# A three-helix minibinder against a DUF192 protein

The starting design is a 65-residue minibinder that rests all three of its helices on a DUF192 domain-containing protein from Bacillales.

Target sequence: MQVIDRQTNQLIVQDLKTAYTFWARLKGLMMTKSLSENAGLHIAPCPSIHTFFMTYSIDVIYLNERKEVIGIEENLSPGKIGRRFSGAKSVIELPAGRIREVSITAGQVLAFVNGENEQVS

Starting design: NKEEEERKILMAALPIIAILLIIRFGGNAEKYIKQLLEEYEKASKEERKEFIEFAEDLIKKVKEQ

A model of the two together, with the target as the first chain:
Amino acid sequence: MQVIDRQTNQLIVQDLKTAYTFWARLKGLMMTKSLSENAGLHIAPCPSIHTFFMTYSIDVIYLNERKEVIGIEENLSPGKIGRRFSGAKSVIELPAGRIREVSITAGQVLAFVNGENEQVS
Amino acid sequence: NKEEEERKILMAALPIIAILLIIRFGGNAEKYIKQLLEEYEKASKEERKEFIEFAEDLIKKVKEQ
Repeated sequence: MQVIDRQTNQLIVQDLKTAYTFWARLKGLMMTKSLSENAGLHIAPCPSIHTFFMTYSIDVIYLNERKEVIGIEENLSPGKIGRRFSGAKSVIELPAGRIREVSITAGQVLAFVNGENEQVS
Repeated sequence: NKEEEERKILMAALPIIAILLIIRFGGNAEKYIKQLLEEYEKASKEERKEFIEFAEDLIKKVKEQ
């Protein structure tokens, strides 16, 4: 499943992993060795994050119910608690540097698309 | 025995996991401990094994820090 900017079709995530069950949301990226450059993890529902028990930095984008970007954090190092953004309903965790690479900014509305071009809201 | 060891691992991990859940999702420890135990009791044997391995690794890493 991919994530794109709904307006421009800019690619945000090529290989989106999802954490929607209780166990998956609990685990997040903890105990993983790395996050592939083309990957991301969407955690929903989830208003905030931490990087405890991680060994690498990540980028984080915060989404409201409309999948609109309402906050970002770049290069969040291990052992930290992420910022809180009012209205955040889910997050996407990305490889460190990805936000800058694609110039992700607040106000972008994202579309989640699968291999059949089905939009998932 | 093995089931007793798994239960000890689960119980040792509960406070750590509750804190992590509160950080991500808000709420309170009692809610998350109850939910975690309910989900564990519903889980298949394979899912329980995966969770115990995760809990073991979590406890081990806390001791290393």

Binder helix 1 runs from target F22 and L26 to the loops around target C46, H50 and F53. Helix 2 meets target F22 and W23, while helix 3 reaches from target W23 to M31 and F53. All structures and binding outcomes here are computed predictions, untested by experiment.

Each candidate is made from the running best, and its changes carry forward only if it takes that place.

## Helix 1 and the target loops

Q: What follows from R to I at position 24 with D to P at position 57? Binder R24 hydrogen-bonds to target R25, S48 and H50 and touches C46; binder D57 touches target M31.

A: Predicted affinity is lower, and the binder cannot be placed reliably. Isoleucine has no hydrogen-bonding side chain and proline may disrupt helix 3, so either could be responsible.

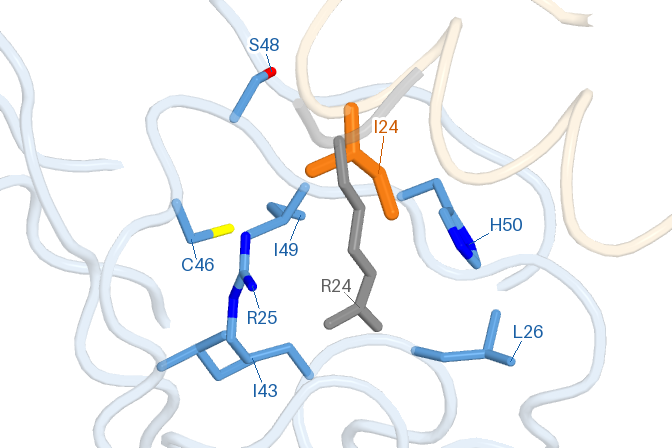
R to I at position 24, overlaid on the earlier design's placement near target R25, S48 and H50, with the old side chain gray, the new orange and target residues blue. Each close-up shows one of several predicted models, with close polar atoms joined by dashes; a bond that most other predictions lack is treated as absent in the text.

Q: Binder I23 lies against target H50, F52 and I81. How does I to W at position 23 fare?

A: This candidate is a poorer predicted binder. The tryptophan keeps target F52 and I81 and gains a backbone hydrogen bond with S48, but leaves H50. Binder R24 also loses its bond to that histidine, suggesting that the bulky ring disturbs the local fit.

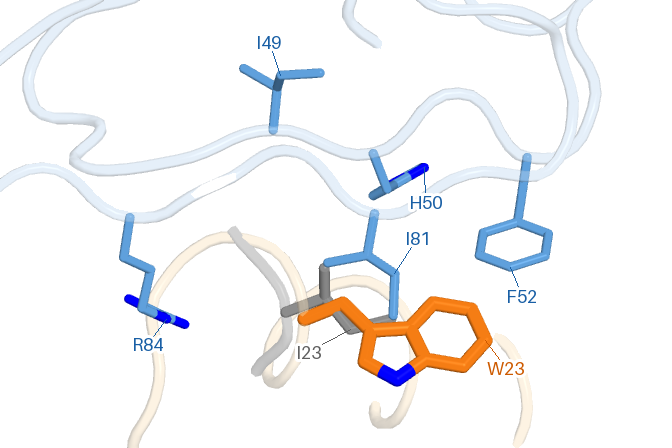
I to W at position 23, beside target H50, F52 and I81.

## Around the target's F22 and W23

Q: Take L to A at position 21 and K to R at position 63. Binder L21 touches target F22 and L26, while binder K63 has no lasting contact. What happens?

A: The pair outperforms in silico and becomes the running best. Binder A21 only grazes target L26, and position 63 stays uninvolved. The smaller residue may let its neighbours settle: binder R24 trades its bond with target H50 for one to the L26 backbone, and binder Y32 reaches target F22. Neither change is tested alone.

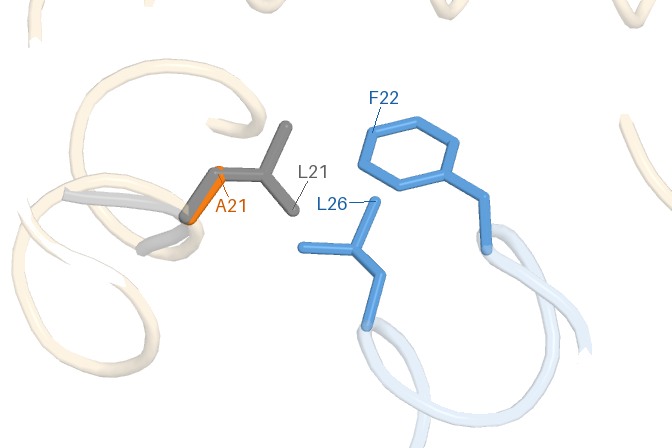
L to A at position 21, near target F22 and L26.

Q: Binder L36 contacts target F22 and W23, and binder F51 shares that tryptophan. What about L to I at position 36 with F to V at position 51?

A: Predicted affinity is higher, so both changes carry forward. The new residues keep the same partners, while binder R24 and F25 gain target L26 and binder L58 regains target M31. Compact, branched side chains may together seat the helices better.

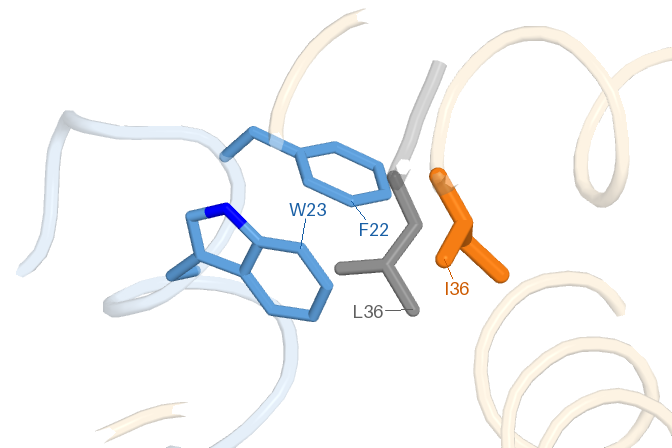
L to I at position 36, with target F22 and W23.

Q: Next come R to V at position 24 and E to A at position 39. Binder R24 bonds to the target backbone at R25, L26 and S48; binder E39 rests on target F22 and W23. How does the pair compare?

A: It is far inferior by the score, with no dependable bound arrangement. Valine's inability to replace arginine's side-chain bonds is a plausible cause, though shortening residue 39 may contribute.

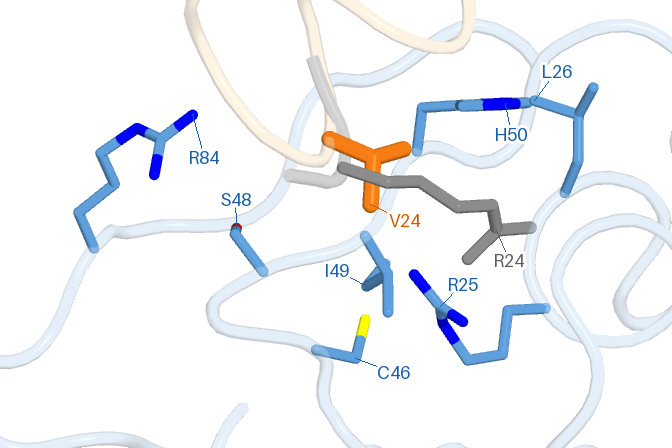
R to V at position 24, among target R25, L26 and H50.

Q: Binder R24 makes those same bonds, and binder I36 touches target F22 and W23. What do R to Y at position 24 and I to K at position 36 do?

A: They give a much poorer predicted binder, whose placement is uncertain. Tyrosine probably cannot mimic arginine's bonding geometry, and lysine brings charge to a nonpolar contact.

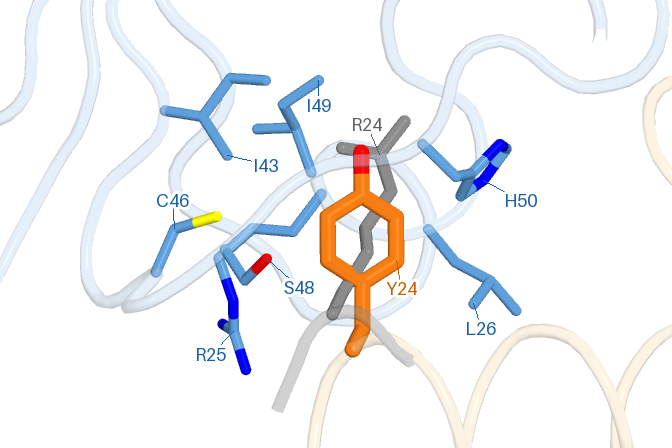
R to Y at position 24, near target R25, C46 and H50.

## Along the target from T21 to M31

Q: Binder F54 lies against target K27 and M30. What is the effect of F to L at position 54?

A: Predicted affinity is higher, and leucine joins the running best. It retains only target K27, so the contacts do not explain the gain.

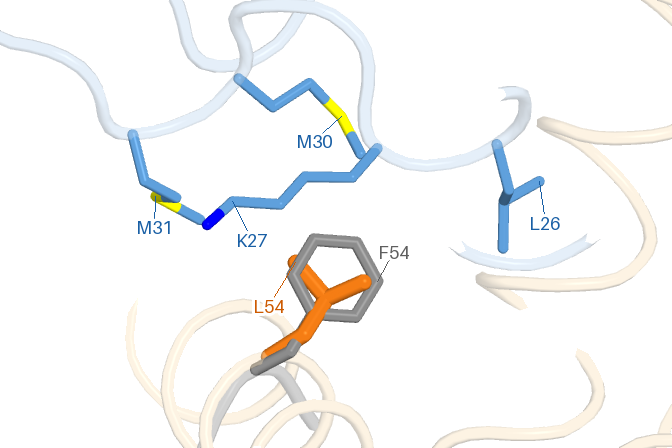
F to L at position 54, beside target K27 and M30.

Q: Consider L to R at position 20 with D to Y at position 57. Binder L20 sits among target M30, H50 and F53, and binder D57 touches target M31. What results?

A: The candidate underperforms heavily in silico. Binder R20 adds hydrogen bonds to target L26 and H50, and binder Y57 to target F53, but binder R24 loses its bonds to target L26 and S48. Burying a charge and displacing R24 may cost more than the new bonds repay.

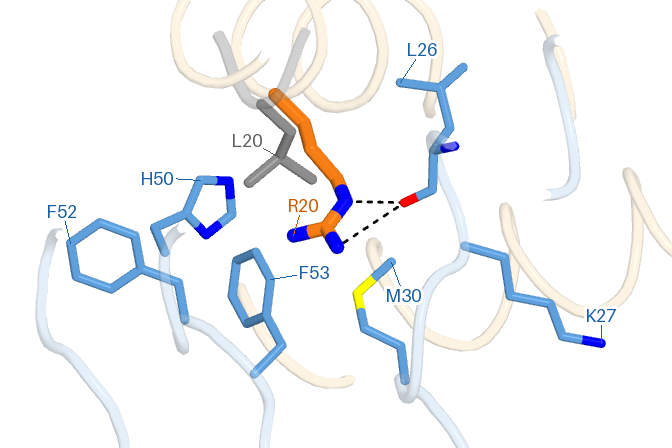
L to R at position 20, among target L26, M30 and H50.

Q: In the running best, binder E47 hydrogen-bonds to target T21 and touches W23. How does E to F at position 47 compare?

A: Predicted affinity is much lower. Phenylalanine still meets target W23 but cannot bond to T21, which suggests that the polar contact matters.

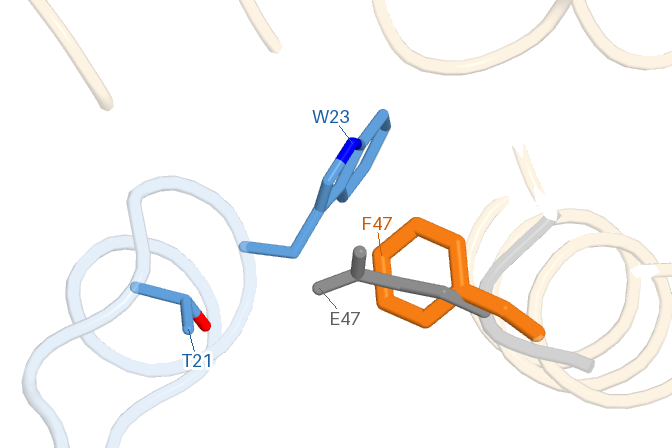
E to F at position 47, with target T21 and W23.

Q: What about R to L at position 24 with Y to R at position 40? Binder R24 bonds to target R25, L26 and S48, whereas binder Y40 only brushes target W23.

A: This is a far poorer predicted binder. Residue 40 remains marginal, and binder L24 touches target L26, I49 and H50 without hydrogen bonds. Nonpolar packing appears to be no substitute for them.

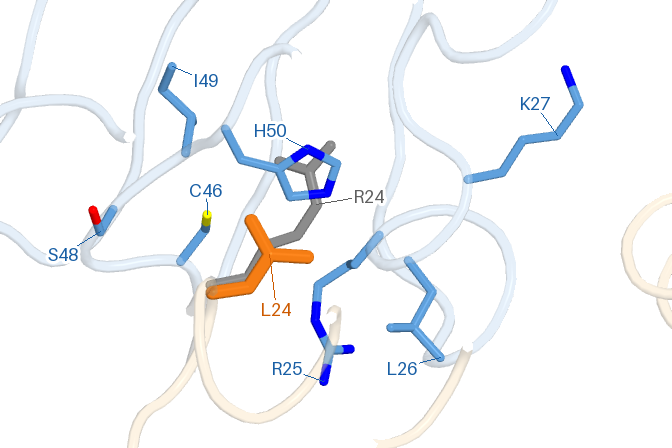
R to L at position 24, near target L26, I49 and H50.

Q: Binder I17 touches target L26. What does I to F at position 17 bring?

A: It is superior by the score and is kept. The ring spans target W23 and L26, probably burying more nonpolar surface, and binder L58 gains target M30.

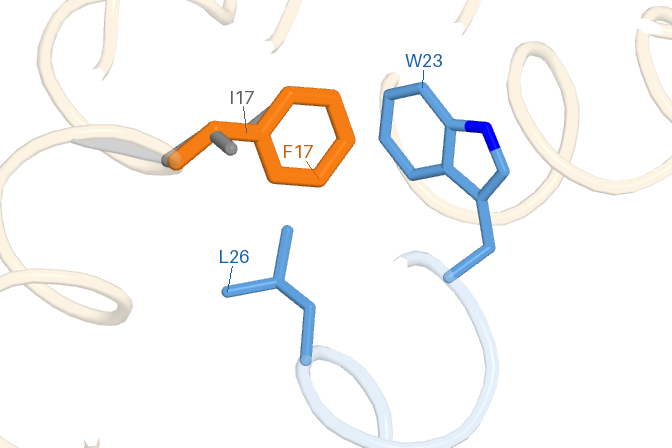
I to F at position 17, beside target W23 and L26.

## The loop from target C46 to F53

Q: Binder F25 leans on target R25 and C46, and binder D57 on target M31. How do F to V at position 25 and D to E at position 57 fare?

A: Predicted affinity is far lower. Binder E57 keeps its partner, but V25 shifts to target P47, and binder R24 loses its bonds to target L26 and S48. The ring may help position that arginine, although the two changes are not separated.

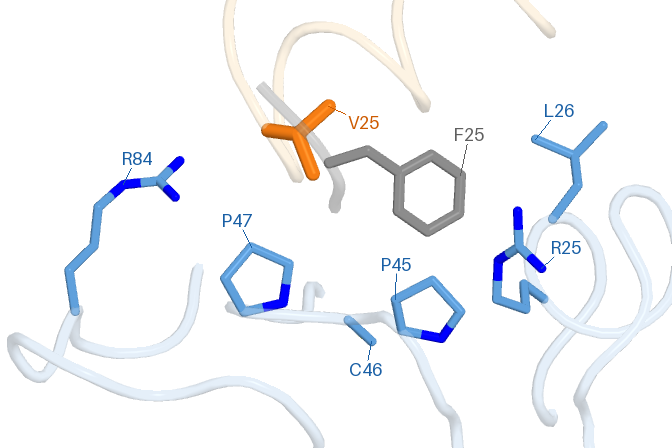
F to V at position 25, with target R25, C46 and P47.

Q: Now R to I at position 24 accompanies L to F at position 58. Binder R24 bonds to the target backbone, and binder L58 contacts target M30, M31 and F53. What follows?

A: The candidate underperforms by a wide margin in silico. Binder F58 keeps the same partners, while I24 merely rests on target L26 and H50, making the missing hydrogen bonds the likelier cause.

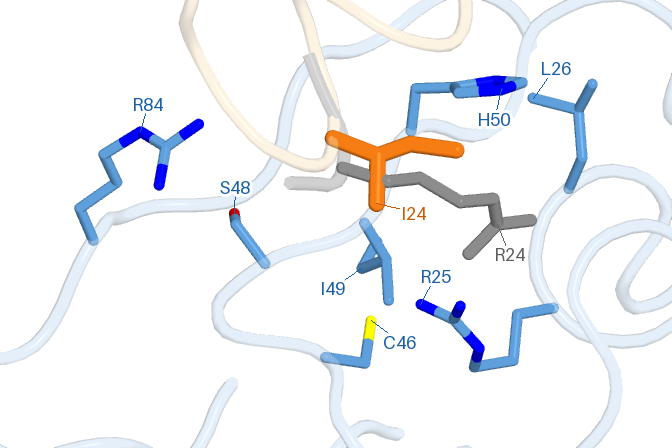
R to I at position 24, among target L26, S48 and H50.

Q: Binder I23 contacts target H50, F52 and I81. What about I to L at position 23?

A: Predicted affinity is essentially unchanged, and the running best keeps isoleucine. Leucine, similar in size and chemistry, meets the same residues. A new salt bridge from binder R24 to target E93 brings no evident benefit.

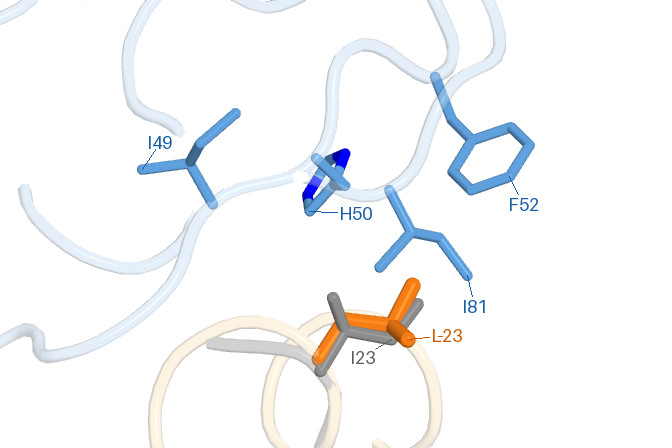
I to L at position 23, beside target H50, F52 and I81.

Q: With binder L20 against target M30, H50 and F53, what does L to H at position 20 do?

A: It yields a much poorer predicted binder. Histidine keeps those contacts, adds target F52 and hydrogen-bonds to H50, yet stripping water from a polar ring probably outweighs these gains.

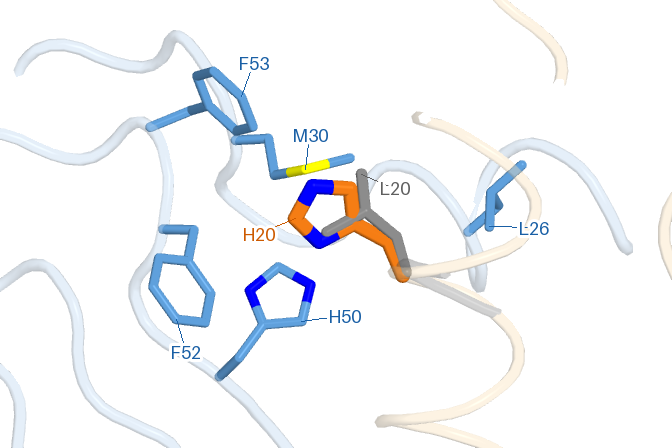
L to H at position 20, among target M30, H50 and F53.

Q: Binder L20 touches target M30, H50 and F53, and binder R24 bonds to target R25, L26 and S48. How does L to A at position 20 with R to V at position 24 compare?

A: It is greatly inferior by the score. Both short side chains only skim the target, presumably giving up central packing and hydrogen bonding at once.

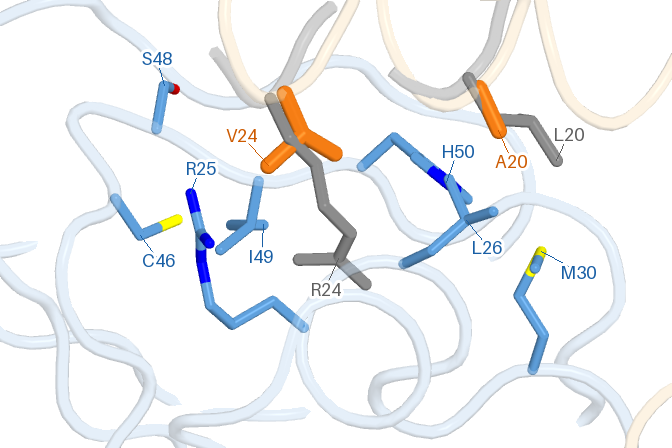
R to V at position 24 and L to A at position 20, near target L26, M30 and H50.

## What the target wants

The overall best, a far better predicted binder than the start, carries F17, A21, I36, V51, L54 and R63.

Final design: NKEEEERKILMAALPIFAILAIIRFGGNAEKYIKQILEEYEKASKEERKEVIELAEDLIKKVREQ

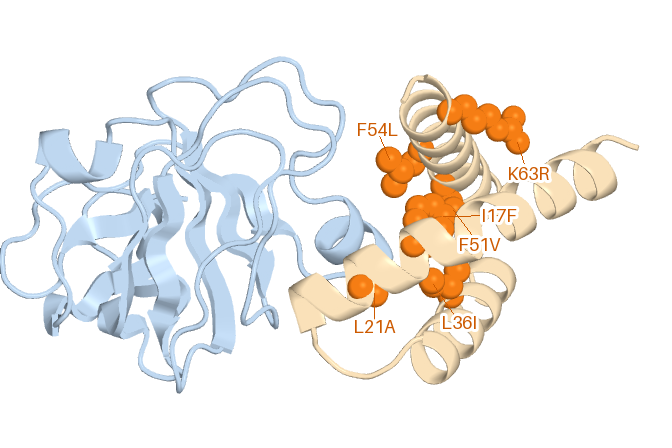
The final complex, with the target pale blue, the binder pale orange and side chains that differ from the start as orange spheres.

On helix 1, the predictions favor arginine at binder position 24, bonded to the target backbone at R25, L26 and S48. Every candidate replacing it underperforms in silico, though each carries a second change. Around it they favor nonpolar residues: phenylalanine at 17 against target W23 and L26, leucine at 20 among target M30, H50 and F53, isoleucine or leucine at 23, and probably phenylalanine at 25.

On the other helices, the predictions favor aliphatic side chains: binder I36 and V51 at target W23, binder L54 at target K27, and binder L58 at target M30, M31 and F53. Support for binder I36, V51, L58 and the small A21 comes only from paired changes, and R63 has no evident interface role.

The predictions disfavor polar or charged residues at 20, tryptophan at 23, and phenylalanine in place of glutamate at 47. Extra contacts alone do not make a better predicted binder; each side chain's size and polarity must suit its site.